Student: What is the target, and where does the binder sit?

Tutor: It is a NUDIX family hydrolase from Lactobacillaceae. The site consists mostly of loops, with a few strand residues.

Student: The target sequence is: MATRTQPVELVTMVMVTDPETQRVLVEDKVNVPWKAGHSFPGGHVEVGEPCATAAIREVFEETGLRLSGVTFCGTCEWFDDDRQHRKLGLLYRASNFTGTLKASAEGQLSWLPITALTRENSAASLPEFLQVFTGTASTLVSDSWNGNLRIDD

The starting design, a 91-residue minibinder, is: SLEKKIEEMRFMFRRQLNAMLRIFKKQKEEGTVDHEYFVKQVKNFIKYLKKLSNADGPMREAYEELKARALEFKEAIKNDDPEKMQEVINQ

A model of the two together, with the target as the first chain:
């Protein structure tokens, strides 16, 4: 029986802002050659896990910060070449948290002003993600073999 | 197109090396640099570029150029020389 369901890879991404400085939290890892540059914390949604819960859990696991909540900002989608597989990203922002950043031997966590984030120093499509996180766009979609995102509002 | 793929590969190269230099400088200030770890990551990145270029295809010349620069970067890491690392990126 055909159904309305389809497999989807669900991921989250969170722009955490320090309300005292207005800087945003980024991470940098060099052990994944294709993801170099400043990026925002995030990861996969687990089976049975609400998306906002996943966003909060991933930020804690990666950074040590405990968010009291997240605000939904929009989505991003990637497709393979024949449009048979979808990755759906849920994009959140947050600015209310406790805890201290954890030390990591595998990467770096830092607070940066948004103006310090450029296409050259950041992970793929970071400027497009910023448009969603700052409220000037809400939907991103991949049209290319390399996964680069464009605004699809 | 082939030109867009080569352009993207060159861009990924600069981004990777800049990210490595940024972390290297911070760890150098802290006295915690693991030079062998960075050397390993450069070697892994060269392997990634080779796979991406399909070394026998039209992208082979771009790959060889980037590999040569990555090897210079690797030597600068071994010599604990972040100024030389920056010079390689700026080429």
């Amino acid at each position: 029986m055909a159904t309305r369901t389809q497999p989807v890879e669900l991921v989250t991404m969170v722009m955490v802002t320090d309300p005292e400085t207005q800087r945003v939290l980024v991470e940098d890892k060099v052990n994944v050659p294709w993801k170099a540059g400043h990026s925002f914390p995030g990861g996969h949604v687990e089976v049975g896990e609400p998306c906002a819960t996943a966003a909060i859990r991933e930020v804690f696991e990666e950074t040590g910060l405990r968010l009291s909540g997240v605000t939904f900002c929009g989505t991003c989608e990637w497709f393979d070449d024949d449009r048979q597989h979808r990755k759906l990203g849920l994009l959140y922002r947050a600015s209310n948290f406790t805890g201290t950043l954890k030390a990591s031997a595998e990467g770096q966590l830092s607070w940066l002003p948004i103006t310090a984030l450029t296409r050259e120093n950041s992970a793929a499509s970071l400027p497009e993600f910023l448009q969603v996180f700052t409220g000037t766009a809400s939907t991103l979609v991949s049209d290319s073999w390399n996964g680069n995102l464009r605004i699809d509002d | 197109s082939l030109e867009k793929k080569i352009e993207e590969m060159r861009f990924m190269f600069r981004r990777q090396l800049n990210a490595m230099l940024r972390i290297f400088k911070k760890q150098k200030e802290e006295g915690t640099v693991d030079h062998e770890y960075f050397v390993k990551q450069v070697k892994n990145f060269i392997k990634y570029l080779k796979k991406l270029s399909n070394a026998d295809g039209p992208m082979r010349e771009a790959y060889e150029e980037l590999k040569a620069r990555a090897l210079e970067f690797k030597e600068a890491i071994k010599n604990d020389d972040p100024e030389k690392m920056q010079e390689v990126i700026n080429q």

How do they meet?

Tutor: All structures and outcomes here are computed, not measured. Binder helix 1 lies against target residues including D28, V30, A36 and E120, while helix 2 covers the target loop around P33 and W34. Each mutant is compared with the parent, the best design so far.

Student: What do R15K, Q16M, K26Q and Q41R do together?

Tutor: The mutant ranks far lower. In the parent, R15 hydrogen-bonds to the backbone of target A36 and S122, while Q16, K26 and Q41 rest on target A36, Q108 and V30, respectively. The mutant cannot be placed reliably, and no single swap can be blamed.

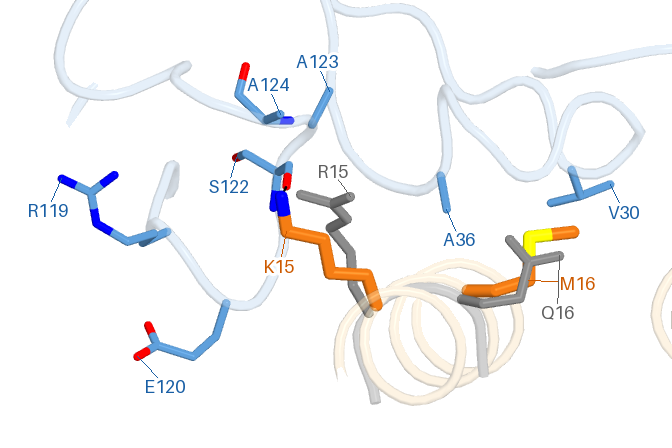
R15K and Q16M near target V30, A36 and S122, with old side chains gray, new ones orange and target residues blue. Here and below, any dashes link polar atoms that lie close in one sampled model; the description keeps to bonds found in a majority of the models.

Student: And R15K alone?

Tutor: It ranks about the same, so the parent stays. Lysine loses the hydrogen bond to target A36 but keeps the one to S122. Either positive side chain seems to serve, so this swap alone does not explain the previous drop.

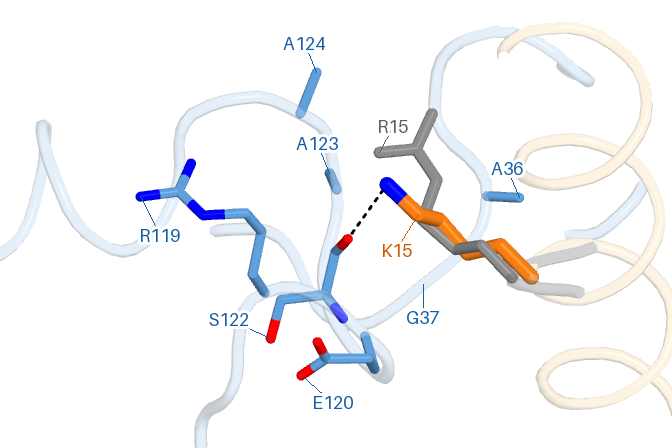
R15K beside target A36, E120 and S122.

Student: What about F45L, in helix 2?

Tutor: It is predicted to destabilize the complex greatly. Binder F45 lies against target P33, and aromatic rings often pair well with proline. The mutant has no dependable pose, which suggests that this parent relies on that contact.

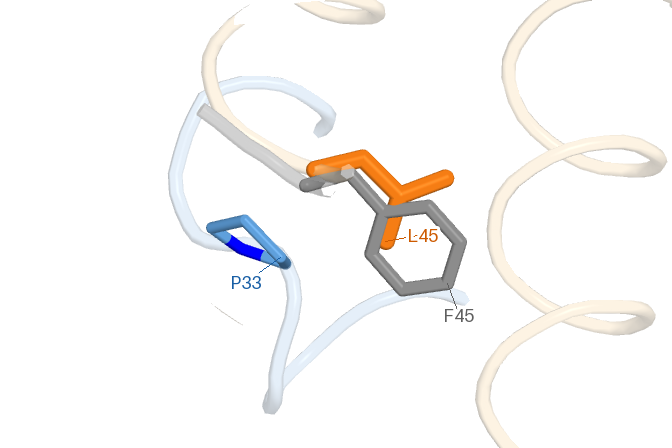
F45L beside target P33.

Student: How do K5W, I23S and Y48N fare?

Tutor: By the model, this mutant is much less likely to bind. In the parent, K5 meets target W145, I23 meets target D28, and Y48 covers target P33 and W34. Small polar replacements at the latter two positions may give up packing, though the new contacts are uncertain.

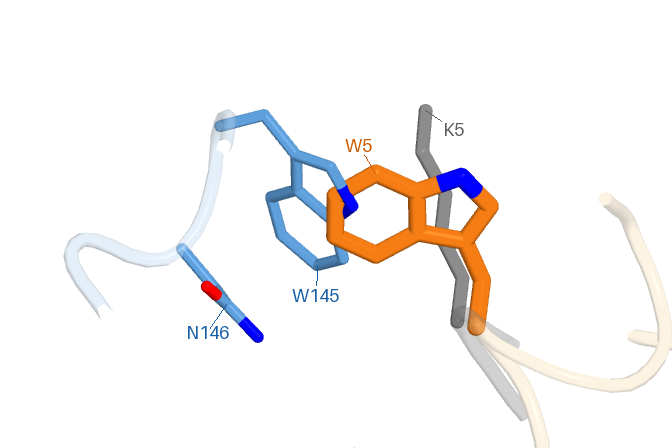
K5W near target W145 and N146, overlaid on the parent's pose.

Student: What happens with R22I, I23A and K26I?

Tutor: They rank far lower, with no clear placement. Isoleucine cannot reproduce the salt bridge from binder R22 to target D28, a plausible cost. The other swaps also alter side chains touching target D28 and Q108, so the causes are entangled.

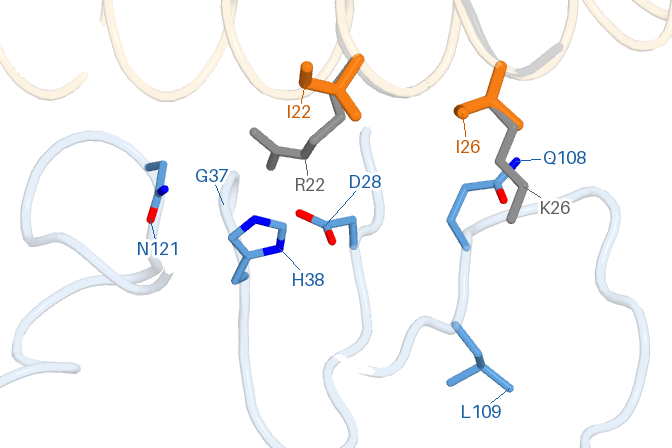
R22I and K26I near target D28, H38 and Q108, overlaid on the parent's pose.

Student: And Q16F, Q27K and D80S?

Tutor: They are predicted to stabilize the complex greatly, and this mutant becomes the parent. Q16 touches only target A36, whereas F16 also reaches V30, suiting that nonpolar patch. K27 adds a hydrogen bond to the backbone of target S104, where Q27 has no lasting contact. Binder loop position 80 makes no steady contact either way.

Nearby, binder R22 trades packing against target H38 for a backbone hydrogen bond with target N121, and binder I23 picks up target K29. F16 and K27 are plausible contributors, but neither is isolated.

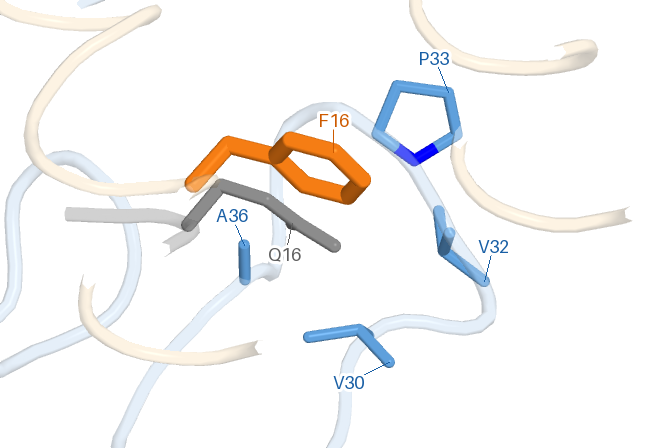
Q16F beside target V30, P33 and A36.

Student: What do F16L, I23D and L52F do?

Tutor: The mutant ranks far lower and has no trustworthy pose. Binder I23 lies against target D28, K29 and V30, so aspartate there might repel D28. The other swaps remove the ring over target V30 and A36 and enlarge a side chain touching target W145 and N146.

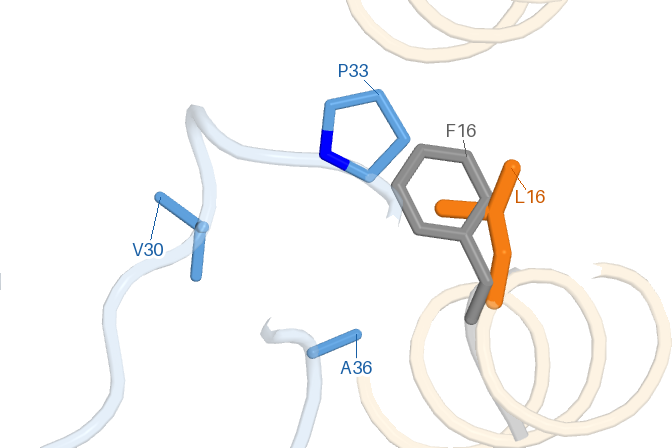
F16L beside target V30, P33 and A36.

Student: How about R15K, M20A, E30Q and E72K?

Tutor: This set ranks higher and is carried forward. Like R15 in this parent, K15 touches target E120, but it also hydrogen-bonds to the backbone of target S122. M20A gives up most of a contact with target V30, binder Q30 just grazes target Q108, and position 72 in helix 3 has no steady partner. Which swap helps is unresolved.

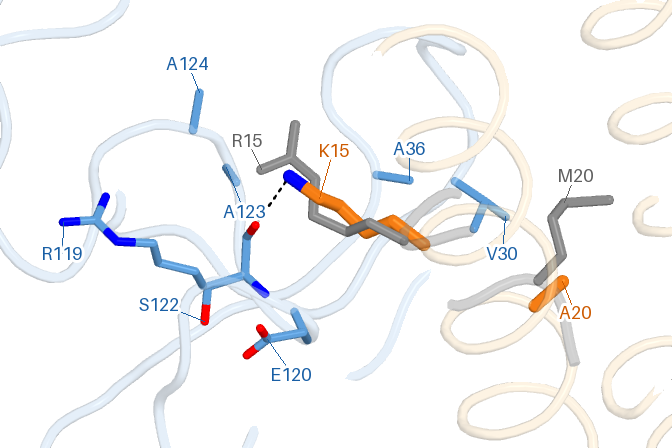
R15K and M20A near target V30, E120 and S122.

Student: What comes of K15R, F16Y and F45Y?

Tutor: Predicted stability is essentially unchanged, and the parent stays. Y16 keeps its packing and adds a hydrogen bond to the backbone of target V30, while R15 lacks lysine's bond to target S122. Y45 still covers target P33. Gains and losses may cancel, or each may be small.

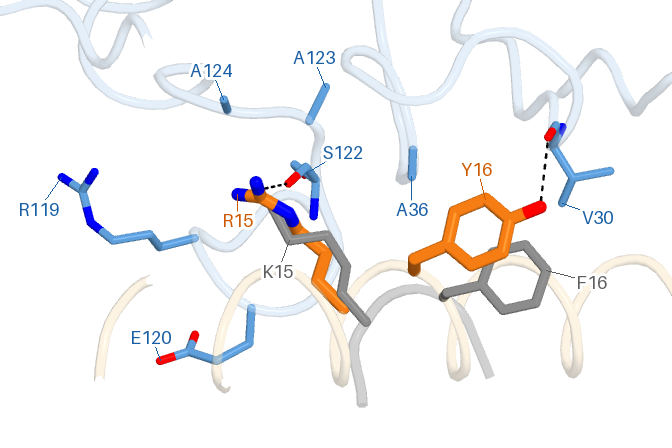
K15R and F16Y near target V30, A36, S122 and A124.

Student: And A20T, R22H, I23K and K27Q?

Tutor: The model makes binding much less likely and finds no convincing arrangement. In the parent, R22 and I23 both engage target D28, and K27 hydrogen-bonds to the backbone of target S104 and G107. Histidine is shorter than arginine and mostly neutral, and I23K puts charge into a packed spot, so several contacts may suffer together.

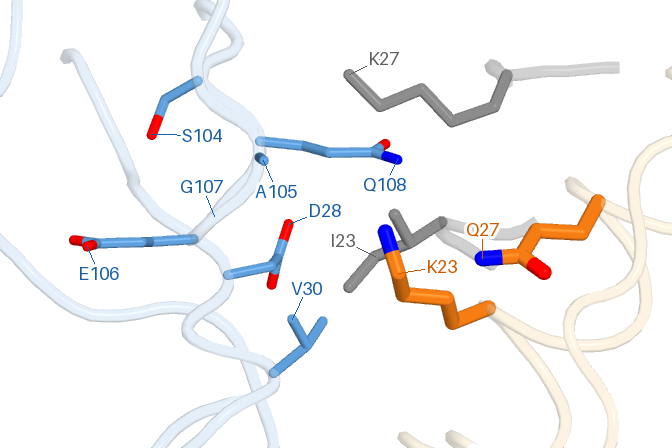
I23K and K27Q near target D28, V30, S104 and G107.

Student: What about R22K, I23M and K26L?

Tutor: They are predicted to destabilize the complex severely, leaving its geometry uncertain. Lysine retains the charge, but binder R22 reaches target D28, H38 and N121 at once, which may require arginine's broad, flat tip. Losing the branched shape of binder I23, or altering the contact with target Q108, could also matter.

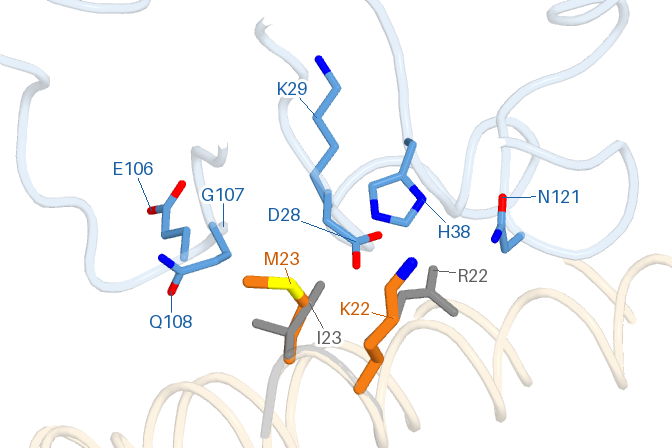
I23M and R22K near target D28, K29, H38 and N121, overlaid on the parent's pose.

Student: What does A19N do?

Tutor: It ranks far lower. Binder A19 only brushes target D28, V30, A36 and G37. Asparagine adds hydrogen bonds to the backbone of target K29 and G37, but binder R22 loses its bond to target N121. Perhaps the larger side chain crowds a tight space, or burying its amide costs more than the new bonds repay.

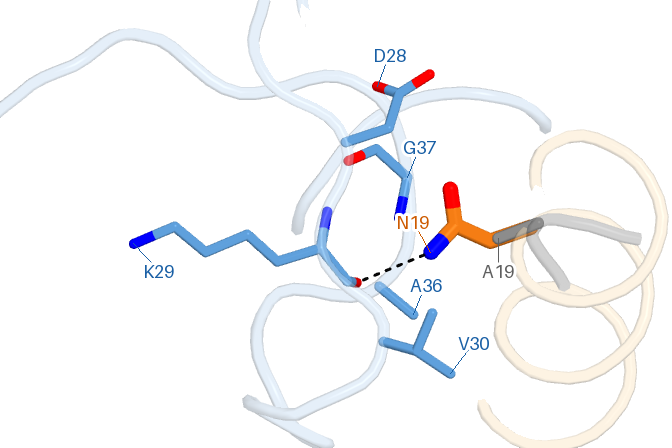
A19N among target D28, K29, V30, A36 and G37.

Student: And M12I?

Tutor: It ranks level with the parent, which is kept. Methionine touches target W34, while isoleucine has no lasting contact, so that packing appears dispensable.

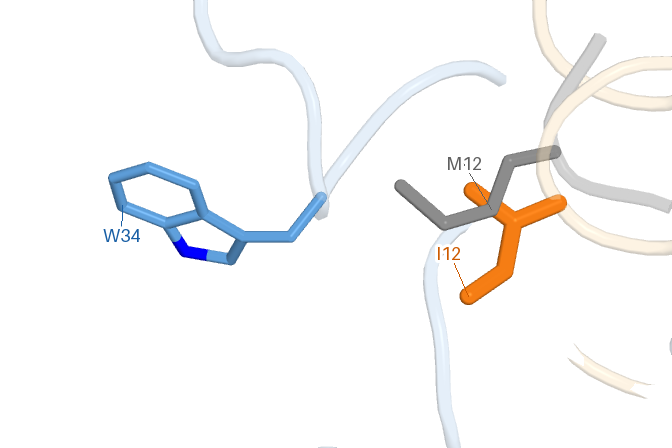
M12I beside target W34.

Student: How do K15E, I23H, Y37Q and F45Y fare?

Tutor: Binding becomes far less likely, by the model, with no reliable pose. K15E brings negative charge near target E120, I23H changes the shape facing target D28, and Y37Q removes a ring lying on target E106. Any could hurt, whereas F45Y is tolerated in an earlier combination.

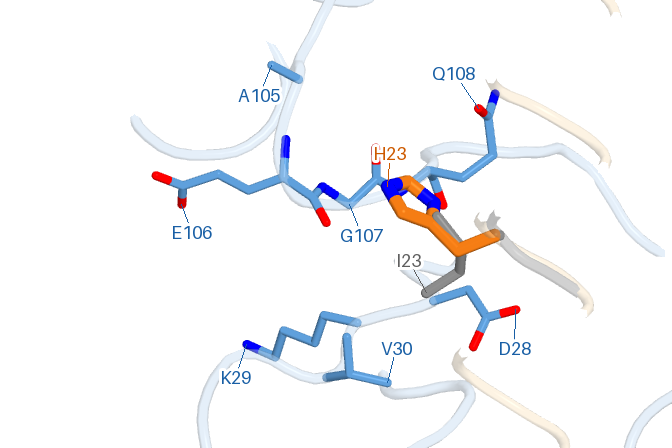
I23H near target D28, K29 and V30, overlaid on the parent's pose.

Student: What does F45L do in the current parent?

Tutor: It is predicted to stabilize the complex, giving a new parent. Leucine only skims target P33, but binder F16 now packs against that proline. Binder Y37 also loses its hydrogen bond to the backbone of target E106.

The same swap ranks far lower in the starting design, which has glutamine at 16. One reading is that F16 can take over at the proline, although the two parents differ elsewhere too.

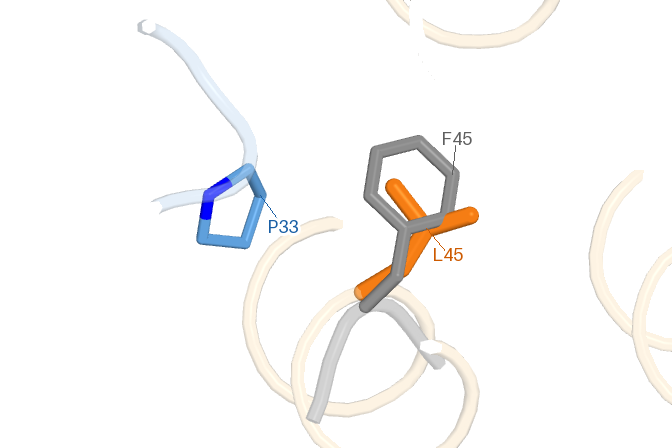
F45L beside target P33.

Student: What about F11M, R22N and L45A?

Tutor: The mutant ranks much lower. M11 loses phenylalanine's packing against target R119 and E120, and N22 loses arginine's contacts with target D28, H38 and N121. A45 still touches target P33, so the losses on helix 1 seem the likelier cause.

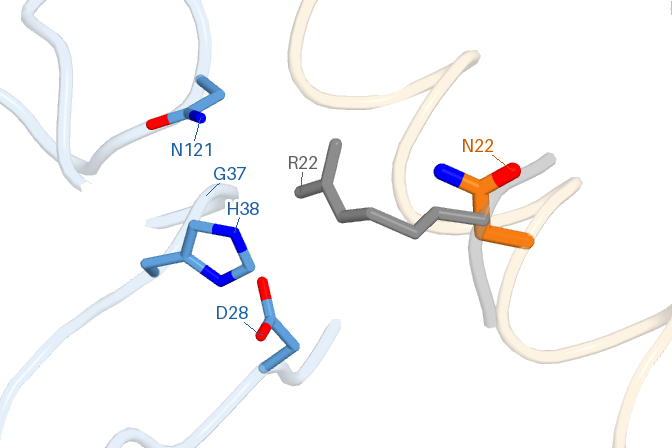
R22N near target D28, H38 and N121.

Student: And K27Q, Y37W and L45F?

Tutor: A large destabilization is predicted. Q27 gives up lysine's bonds to the backbone of target S104 and G107, hardly reaching even Q108. W37 keeps target E106 and adds V30. F45 covers target P33 again, while binder F16 leaves it. The added aromatic packing apparently fails to offset the losses.

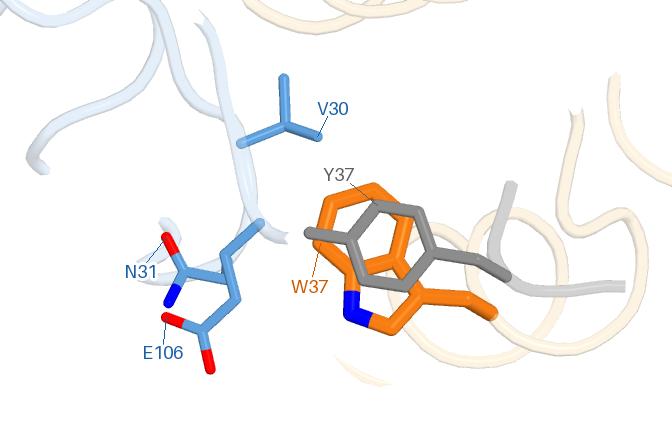
Y37W near target V30, N31 and E106.

Student: What do F11K, M12I, I23K and N44F give?

Tutor: They rank far lower, without a credible pose. Lysines replace two nonpolar side chains that lie against target R119 and K29, so lost packing and charge repulsion are both possible. M12I is neutral alone in an earlier parent, and the effect of enlarging binder N44, at the edge of target P33, is unknown.

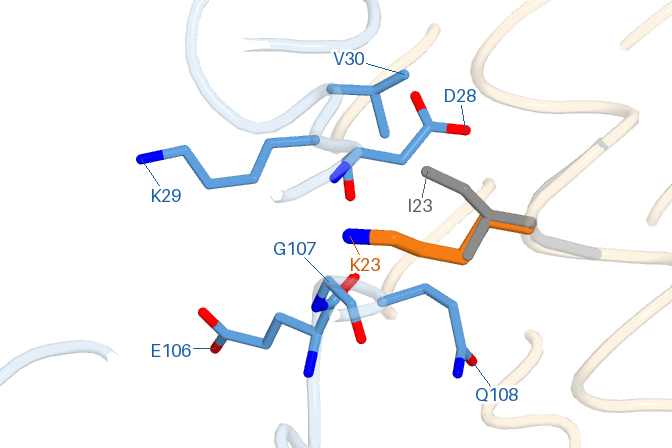
I23K near target D28, K29 and V30, overlaid on the parent's pose.

Student: Which design comes out best overall?

Tutor: The one carrying R15K, Q16F, M20A, Q27K, E30Q, F45L, E72K and D80S. It ranks far above the start, and its interface is predicted with confidence.

Its sequence is: SLEKKIEEMRFMFRKFLNAALRIFKKKKEQGTVDHEYFVKQVKNLIKYLKKLSNADGPMREAYEELKARALKFKEAIKNSDPEKMQEVINQ

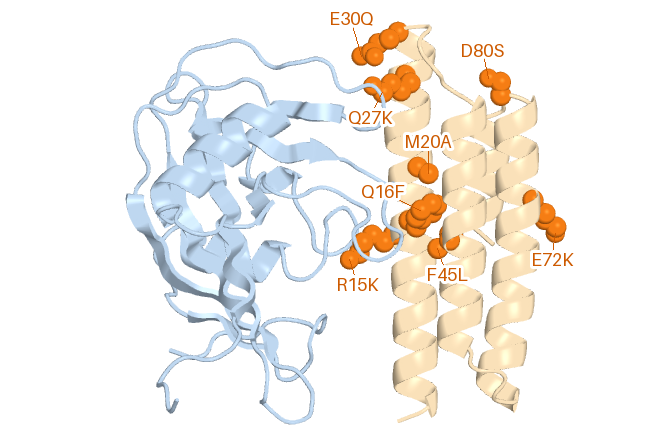
The whole final complex, with the target pale blue, the binder pale orange and side chains that differ from the start as orange spheres.

Student: So what does this target want from a binder?

Tutor: The predictions favor an interface carried mainly by helix 1. That means an aromatic ring at 16 over target V30 and A36, arginine at 22 for target D28, isoleucine at 23 beside it, and lysine at 27 for the backbone of target S104 and G107. They also favor keeping binder F11 against target R119 and E120, K26 against target Q108 and, on helix 2, Y37 against target E106 and Y48 over target P33 and W34. These preferences come from grouped swaps, so each is an inference.

Binder position 15 accepts lysine or arginine, and leucine at 45 is favored only in the later parent containing F16. The predictions argue against asparagine in place of the small alanine at 19 and, less directly, against charge at 23 or a shorter side chain at 22.